The target is Gb, from Venturia.

Target sequence: MSIQEKYDDAYKNAKNLKGGDQQDQLDFYGWAKVASGADFAEAKRPGGFDFQGKYKYGAWEKVVMAGLSKERAQEEYVKRFEELKNKHGLKA

Starting nanobody (VHH), numbered sequentially along the chain rather than by an antibody scheme: DVQLVESGGGLVQPGGSLRLSCAASESITSFPYMAWYRQGPGEQRELVAVIERDGSLSYADSVKGRFTISRDNAKNMVYLLMSNLRPEDTAVYYCNRSPDAPWGQGTQVTVSS

The two are predicted to dock like this:
């Protein structure tokens, strides 16, 4: 399977993971934004009391600043998905 | 699944005080922040107070100077000390690690004369 096909499968099934913490969810978000080709230059900076937005913006920024390509972000997403699947399982 | 159990609510007169508690089933320092939210009758749930992993505190303008968020990491507890309570503070109060995470039952605070 191509990396795009592996990523699409992981993205579709991430909601079915039986485990994972808030940091895992933020990491998935950041990788998915880059993997989808979203333009960080167009990202809206969250307001001062929007803490969910603050942490999501930061998660996306982190992947961008690390210089990850679309394909590398897909690879990181798949890697973490497989780790969590192996550790916690998927829902039926 | 992180379980969160809110308690400490009740009926109180204007100007009174209450301390709310939030017991978490996992270490609270594993989250980027913990927060208290409230939902008044017919209103949307709103963010009230935040404690970030590094200890930074933030408050909604409507409660600044009256409410204090704190935590006990050893006990996995988050607290909200509410002082000088007003009728408009009447709400169900919830703690959570994110508005996208599952909500607990909350604890009712009623401020009435």
């Amino acid at each position: 399977m191509s990396i795009q096909e592996k990523y699409d499968d992981a993205y579709k099934n991430a909601k079915n993971l039986k485990g994972g913490d808030q940091q895992d969810q933020l990491d998935f978000y950041g990788w998915a934004k880059v993997a989808s080709g979203a333009d960080f230059a167009e990202a809206k900076r969250p307001g001062g009391f929007d803490f969910q937005g603050k942490y999501k913006y930061g998660a996306w920024e982190k992947v961008v600043m690390a210089g990850l390509s679309k394909e590398r972000a897909q690879e990181e997403y798949v890697k973490r998905f497989e780790e969590l699947k192996n550790k916690h399982g998927l829902k039926a | 699944d992180v379980q969160l159990v809110e308690s400490g609510g009740g009926l109180v007169q204007p100007g009174g005080s209450l301390r709310l508690s939030c017991a978490a089933s996992e270490s609270i320092t594993s989250f980027p922040y913990m927060a208290w939210y409230r939902q008044g009758p017919g209103e949307q749930r709103e963010l009230v107070a935040v404690i970030e992993r590094d200890g930074s505190l933030s408050y909604a303008d409507s409660v600044k100077g009256r409410f204090t968020i704190s935590r006990d990491n050893a006990k996995n507890m988050v607290y909200l000390l509410m002082s000088n309570l007003r009728p408009e503070d009447t709400a169900v109060y919830y703690c959570n690690r994110s508005p996208d995470a599952p909500w607990g039952q909350g604890t009712q605070v009623t401020v009435s004369s």

All structures and binding effects described here came from computation, and none was measured.

## Mutant 1: P32F

With P32F in CDR1, the nanobody was expected to be a stronger binder than the starting design, which could not be placed reliably on the target. The new F32 lay against the target's helical residues Q22, Q23, L26 and Y55, and its backbone formed a hydrogen bond with Q22. A large aromatic ring probably suited this patch because it could cover the leucine, the tyrosine and the nonpolar stems of the glutamines together. This mutant became the best design so far.

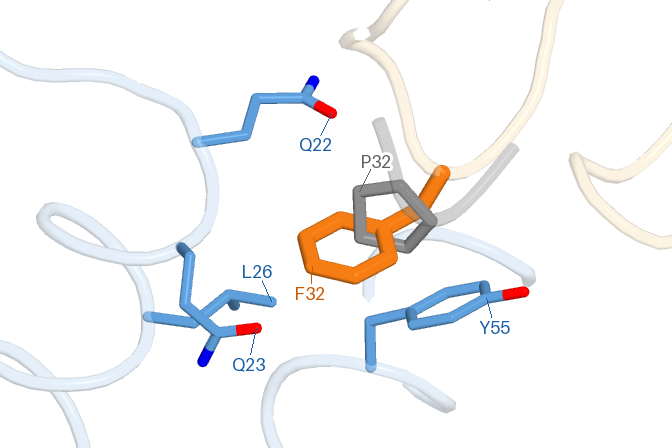
P32F beside target Q22, Q23, L26 and Y55, with the old side chain in gray, the new one in orange and target residues in blue. The close-ups each come from a single predicted structure, whose polar contacts are dashed; the text goes by what most predictions agree on, which may be fewer bonds.

## Mutant 2: E52Y

E52Y, in CDR2, was expected to give a much weaker binder than the best design so far. The binder's E52 had rested against target F51, formed a salt bridge with K54 and made a hydrogen bond to Y55. Tyrosine is bulkier and lacks the negative charge that paired with the lysine, which may explain why no reliable pose was found. E52 was kept.

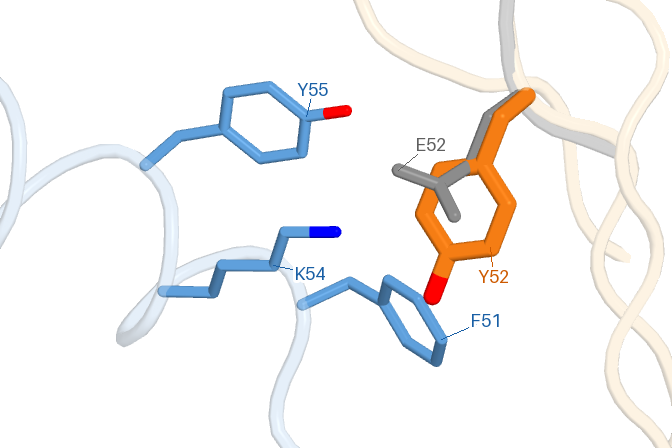
E52Y laid onto the earlier design's pose, near target F51, K54 and Y55.

## Mutant 3: S58R

A weaker binder was expected from the CDR2 substitution S58R. Like the serine, the arginine touched target F49 and F51, and it added a hydrogen bond to the backbone of target G48. An extra bond need not be a net gain: holding a long, charged side chain beside these nonpolar rings may have cost more than the bond returned. The serine stayed.

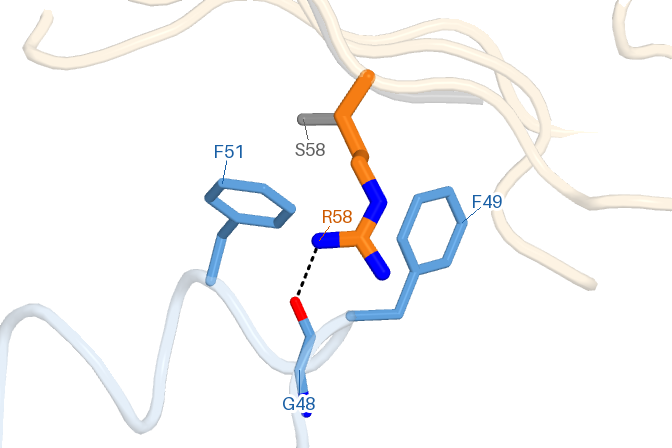
S58R with target G48, F49 and F51.

## Mutant 4: Y59F

The Y59F mutant was expected to bind about as well as the best design so far. Tyrosine and phenylalanine at this CDR2 position both only grazed F49, in a target loop, so the hydroxyl group apparently contributed little. The substitution was not carried forward.

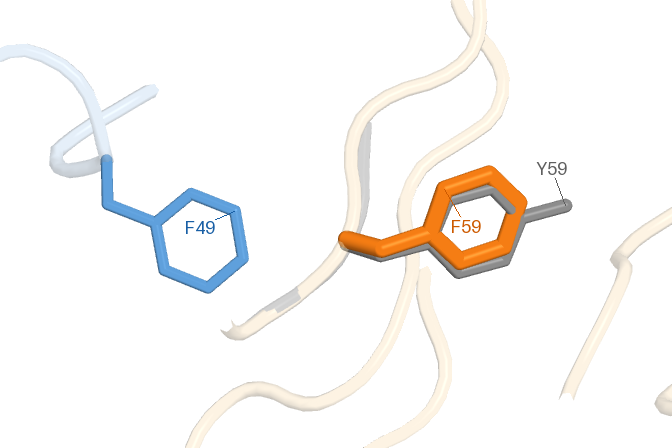
Y59F near target F49.

## Mutant 5: F32M+S58I

Together, F32M+S58I produced what was expected to be a much weaker binder. The binder's F32 had covered target Q22, Q23, L26 and Y55, while S58 had touched F49 and F51, but the mutant had no dependable placement. Flexible methionine may have been a poor substitute for a flat ring, or branched isoleucine may have crowded the target's phenylalanines. Their effects could not be separated, and both were dropped.

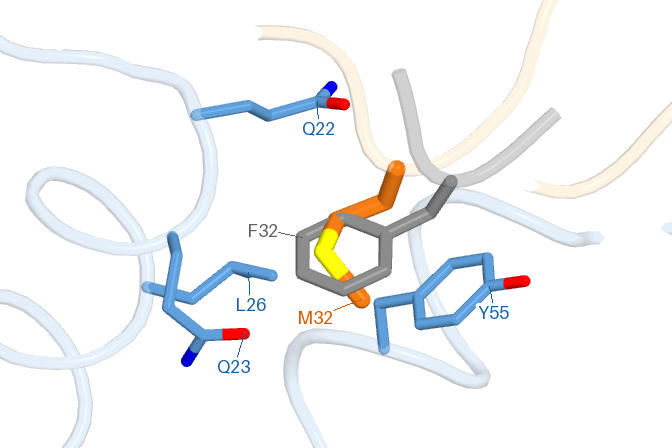
The F32M substitution with target Q22, Q23, L26 and Y55.

## Mutant 6: P99Q

In CDR3, P99Q was expected to make the nanobody a weaker binder. The proline had leaned against target Q52, whereas the glutamine reached that residue through a backbone hydrogen bond. The binder's F31 also lost its contact with target Q22. The new polar interaction apparently did not make up for the lost packing, and P99Q was set aside.

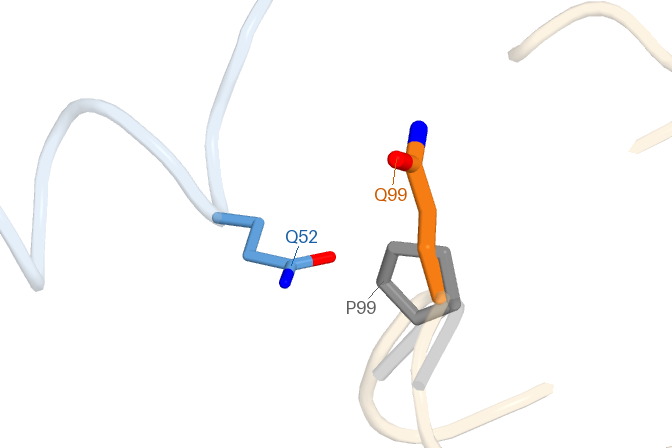
P99Q beside target Q52.

## Mutant 7: Y33S+S98A

The Y33S+S98A mutant was expected to be a far weaker binder. In CDR1, Y33 had nestled against target F51 and Y55, and in CDR3, S98 had formed a hydrogen bond with target Q52. The substitutions removed an aromatic ring from one site and a hydroxyl from the other, and no trustworthy pose emerged. Either loss could have been responsible, and neither substitution was retained.

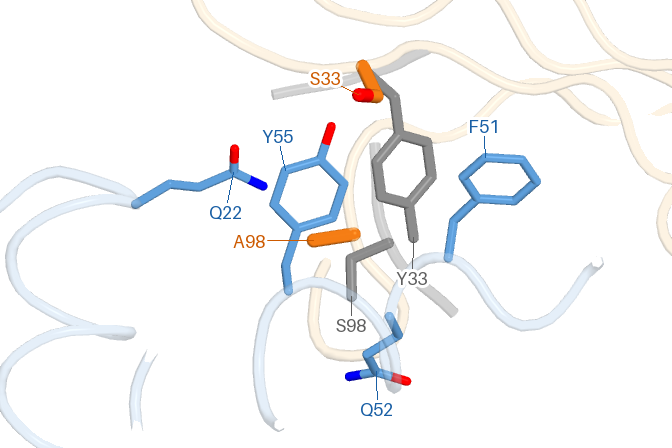
Y33S+S98A laid onto the earlier design's pose, with target Q22, F51, Q52 and Y55.

## Mutant 8: Y33V+V50M

Y33V+V50M was likewise expected to yield a much weaker binder. Both Y33 and the CDR2 residue V50 had pressed against target F51, with Y33 also meeting Y55. Shrinking one side chain while lengthening the other may have spoiled the fit around F51, although this mutant alone could not show which mattered. Its position on the target was unresolved, and it was discarded.

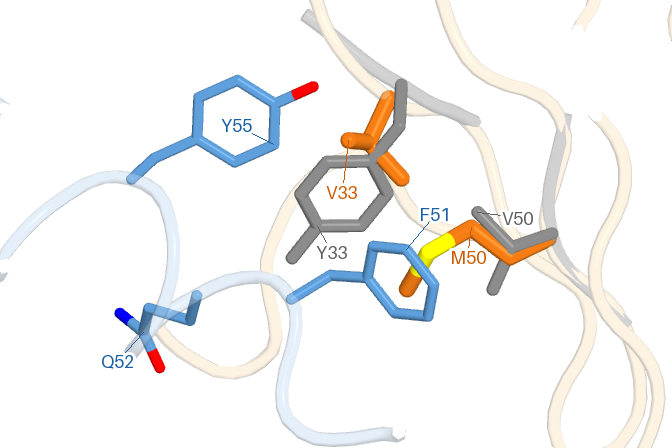
Y33V+V50M superimposed on the earlier design's pose, with target F51, Q52 and Y55.

## Mutant 9: V50M

On its own, V50M was expected to leave the nanobody a much weaker binder. The binder's V50 had touched target F51, but with methionine there the complex could not be modelled convincingly. Both residues are nonpolar, so the likely problem was shape, with too little room for the longer chain. V50M was thus enough to account for the previous result, leaving the effect of Y33V unknown. Valine was retained.

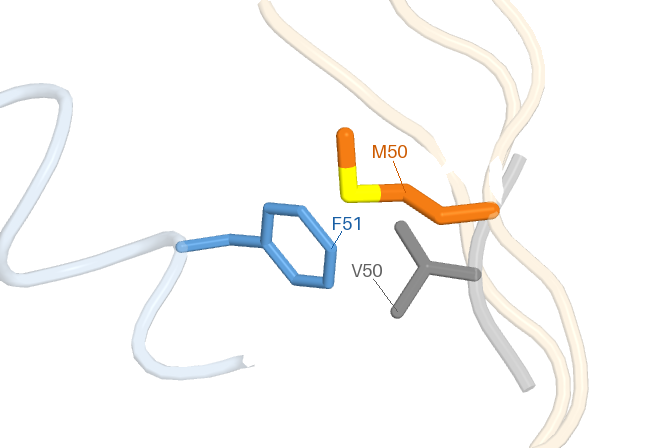
V50M beside target F51.

## Mutant 10: R97L

The expectation for R97L, in CDR3, was a weaker binder. Arginine and leucine each made only glancing contact with target Q22, so the contacts did not explain the decline. The arginine may have helped through its charge or by supporting the loop's shape, and it stayed in place.

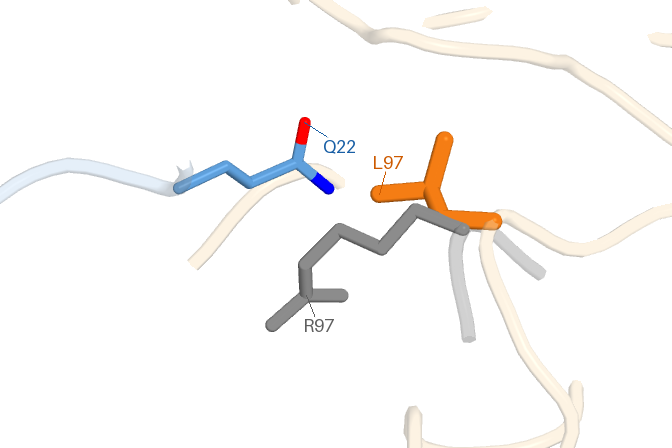
R97L near target Q22.

## Mutant 11: F32L+P99Y

Combining F32L+P99Y was expected to give a far weaker binder. The leucine replaced the binder's ring over target Q22, Q23, L26 and Y55, and the tyrosine replaced the proline beside target Q52. No credible pose resulted. As with F32M+S58I, the decline accompanied the loss of aromatic F32, but a bulky tyrosine in CDR3 could also have caused it. Both substitutions were left behind.

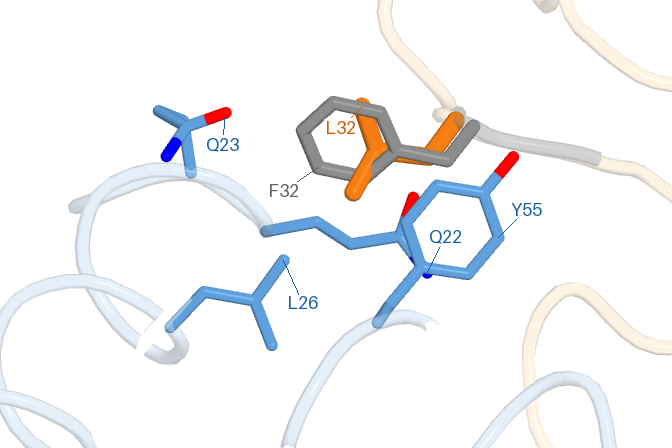
The F32L substitution with target Q22, Q23, L26 and Y55.

## Mutant 12: S30Y+F31Q

With S30Y+F31Q in CDR1, the mutant was expected to be a weaker binder. The binder's S30 had only skimmed target Q22, while F31 had lain against it, and the mutant's placement was uncertain. Losing the ring at position 31 or adding bulk at position 30 could each have disturbed the loop. The best design so far was unchanged.

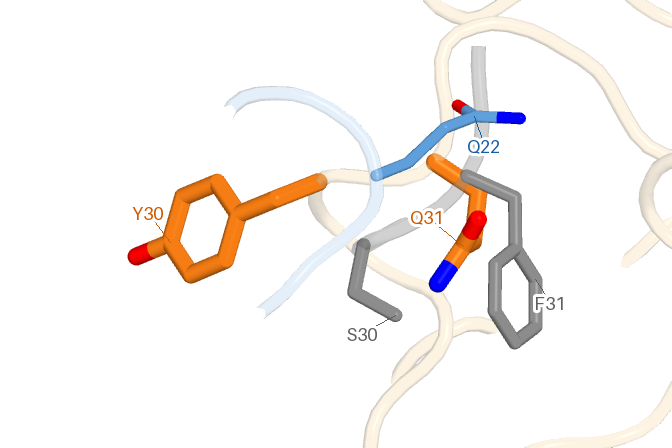
S30Y+F31Q near target Q22.

## Mutant 13: F31Y+P99L

F31Y+P99L was expected to make the nanobody a much stronger binder. Y31 kept the contact that F31 had made with target Q22. L99 settled against target Q22, Q25 and L26, whereas the proline had touched Q52.

The interface also shifted elsewhere. The binder's Y33 gained contact with target Q52 and a hydrogen bond to its backbone, and S98 now bonded to target Q22 through both backbone and side chain. Meanwhile, the binder's S58 lost contact with target F49, and its D100 lost a hydrogen bond to Q52.

Leucine plausibly supplied a nonpolar surface that fitted beside L26 and the glutamine stems, and removing proline may have let CDR3 rearrange. Neither substitution was tested alone, however, so the credit belonged to the pair. Both were carried forward with P32F as the best design so far.

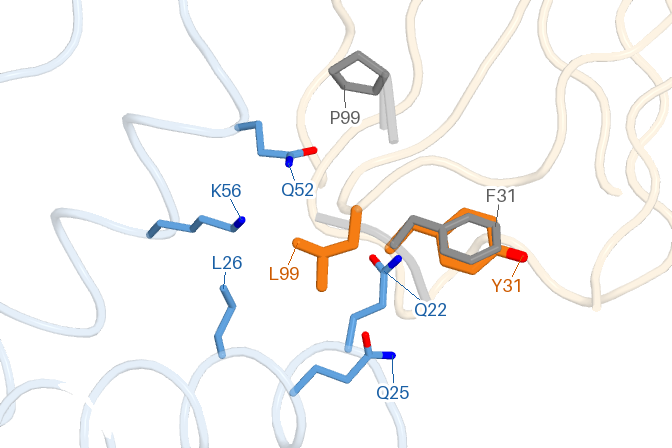
F31Y+P99L with the old binder laid onto the new pose, showing target Q22, Q25, L26, Q52 and K56.

## Mutant 14: S98T

Compared with that design, S98T was expected to be a much weaker binder. The threonine still formed a hydrogen bond with target Q22 and also pressed against it, but the backbone bond made by S98 disappeared. The binder's neighbouring L99 left Q22 and picked up target Q52 and K56. A single added methyl group seemed enough to push CDR3 out of its favoured position, so the serine was kept.

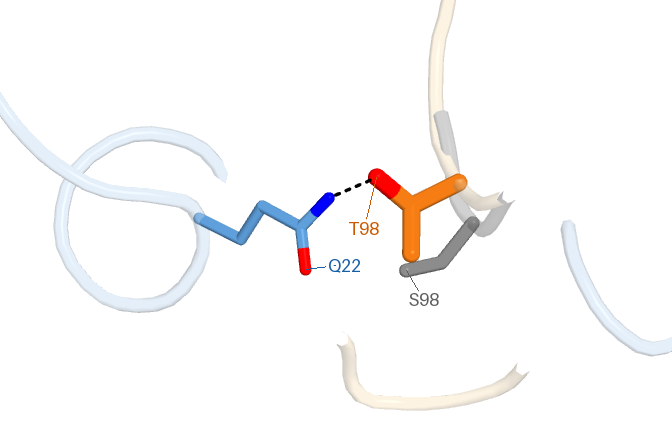
S98T beside target Q22.

## Mutant 15: S30L

A weaker binder was the expected result of S30L. This CDR1 position remained at the fringe of the interface, with leucine, like serine, scarcely reaching target Q22. The contacts offered no explanation, though a larger nonpolar side chain may have been unfavourable where it had little to bury against. S30L was not adopted.

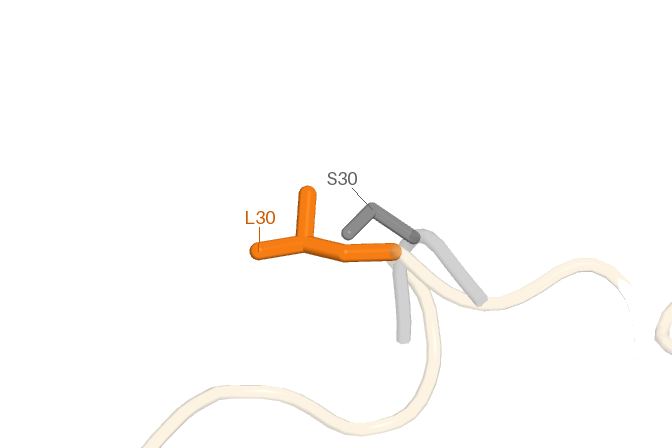
S30L, with no target residue close enough to be drawn.

## Mutant 16: Y33R

The Y33R mutant was expected to be a far weaker binder. The binder's Y33 had fitted against target F51, Q52 and Y55 while bonding to the backbone of Q52. Arginine can also donate hydrogen bonds, but it probably could not reproduce the ring's fit among these aromatic neighbours. No reliable complex was obtained, and the tyrosine remained.

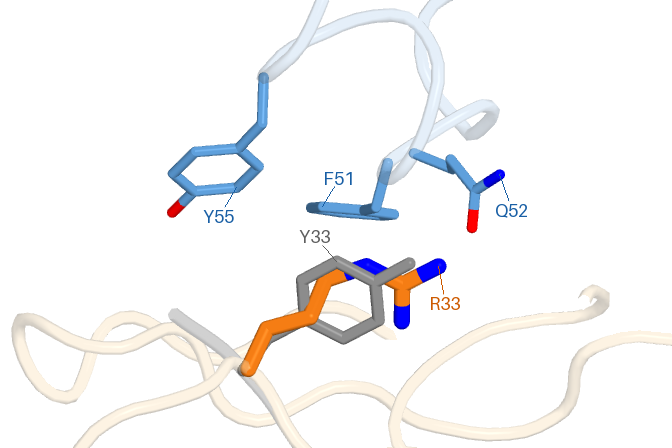
Y33R laid onto the earlier design's pose, with target F51, Q52 and Y55.

## Mutant 17: Y33D+R97N

For Y33D+R97N, the expectation was a much weaker binder. Aspartate put a short, charged side chain where the binder's Y33 had met target F51, Q52 and Y55, and asparagine replaced an arginine that only brushed target Q22. The mutant could not be positioned with confidence and was dropped. Losing Y33 was a plausible cause, but R97L had also lowered predicted binding, so both substitutions may have contributed.

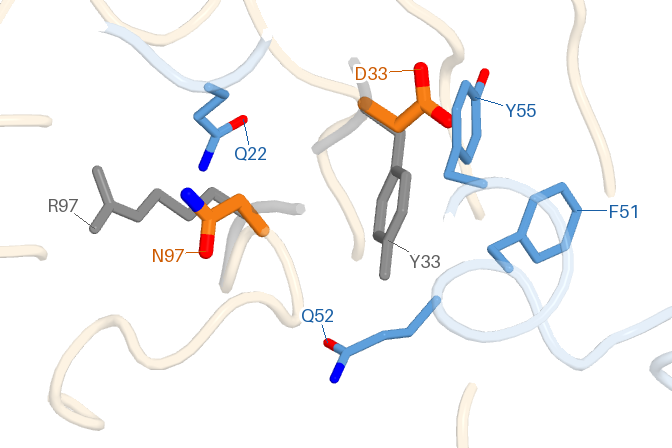
Y33D+R97N superimposed on the earlier design's pose, with target Q22, F51, Q52 and Y55.

## Mutant 18: F32V

F32V was expected to turn the best design so far into a much weaker binder. The valine preserved the backbone hydrogen bond to target Q22 and still touched Q22, L26 and Y55, but it no longer reached Q23. Elsewhere, the binder's R97 and L99 gained contact with target Q22 and K56, respectively, while its framework residue L47 lost contact with F51. The smaller side chain probably covered the patch less fully and let the nanobody shift. This single substitution supported the value of the ring, and F32 was kept.

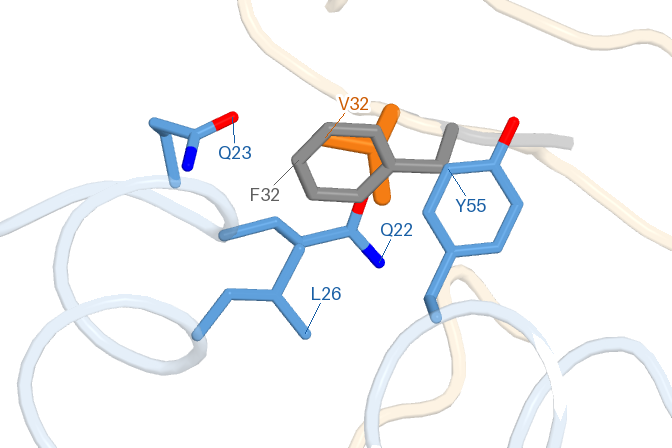
F32V with target Q22, Q23, L26 and Y55.

## The final design and what the target wants

The best design overall was mutant 13, carrying F31Y+P32F+P99L. It was expected to be a much stronger binder than the starting nanobody, although its modelled interface was only moderately certain.

Final sequence: DVQLVESGGGLVQPGGSLRLSCAASESITSYFYMAWYRQGPGEQRELVAVIERDGSLSYADSVKGRFTISRDNAKNMVYLLMSNLRPEDTAVYYCNRSLDAPWGQGTQVTVSS

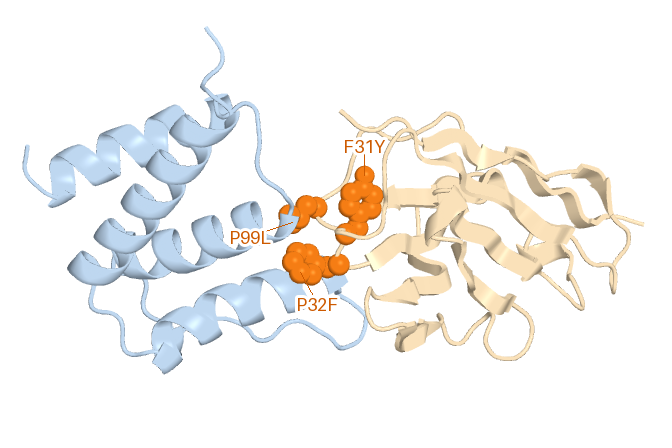
The whole final complex, with the target in pale blue, the binder in pale orange and side chains that differ from the start as orange spheres.

Around the target's Q22 to L26 stretch, the predictions favoured aromatic and nonpolar cover combined with well-placed hydrogen bonds. The binder's F32 spanned target Q22, Q23, L26 and Y55, and every mutant that replaced it with a non-aromatic residue fared much worse. Small, unbranched S98 bonded to Q22. Aromatic Y31 against Q22 and nonpolar L99 against Q22, Q25 and L26 were favoured as a pair.

Around target F49 to Y55, the predictions favoured the binder's tyrosine at position 33 against F51, Q52 and Y55, a compact valine at 50 against F51, and a glutamate at 52 to pair with K54 and Y55. The binder's S58 and framework residues L47 and A60 completed the contact with target F49 and F51, though the framework positions were never varied.

The predictions argued against removing the binder's rings at 32 and 33 or its charge at 52, and against adding bulk at 50, 58 or 98. They also favoured keeping its S30 and R97 despite their marginal contacts, while position 59 tolerated either tyrosine or phenylalanine. New hydrogen bonds at 58 and 99 accompanied weaker predicted binding, so an added bond was no guarantee of a better fit to this target.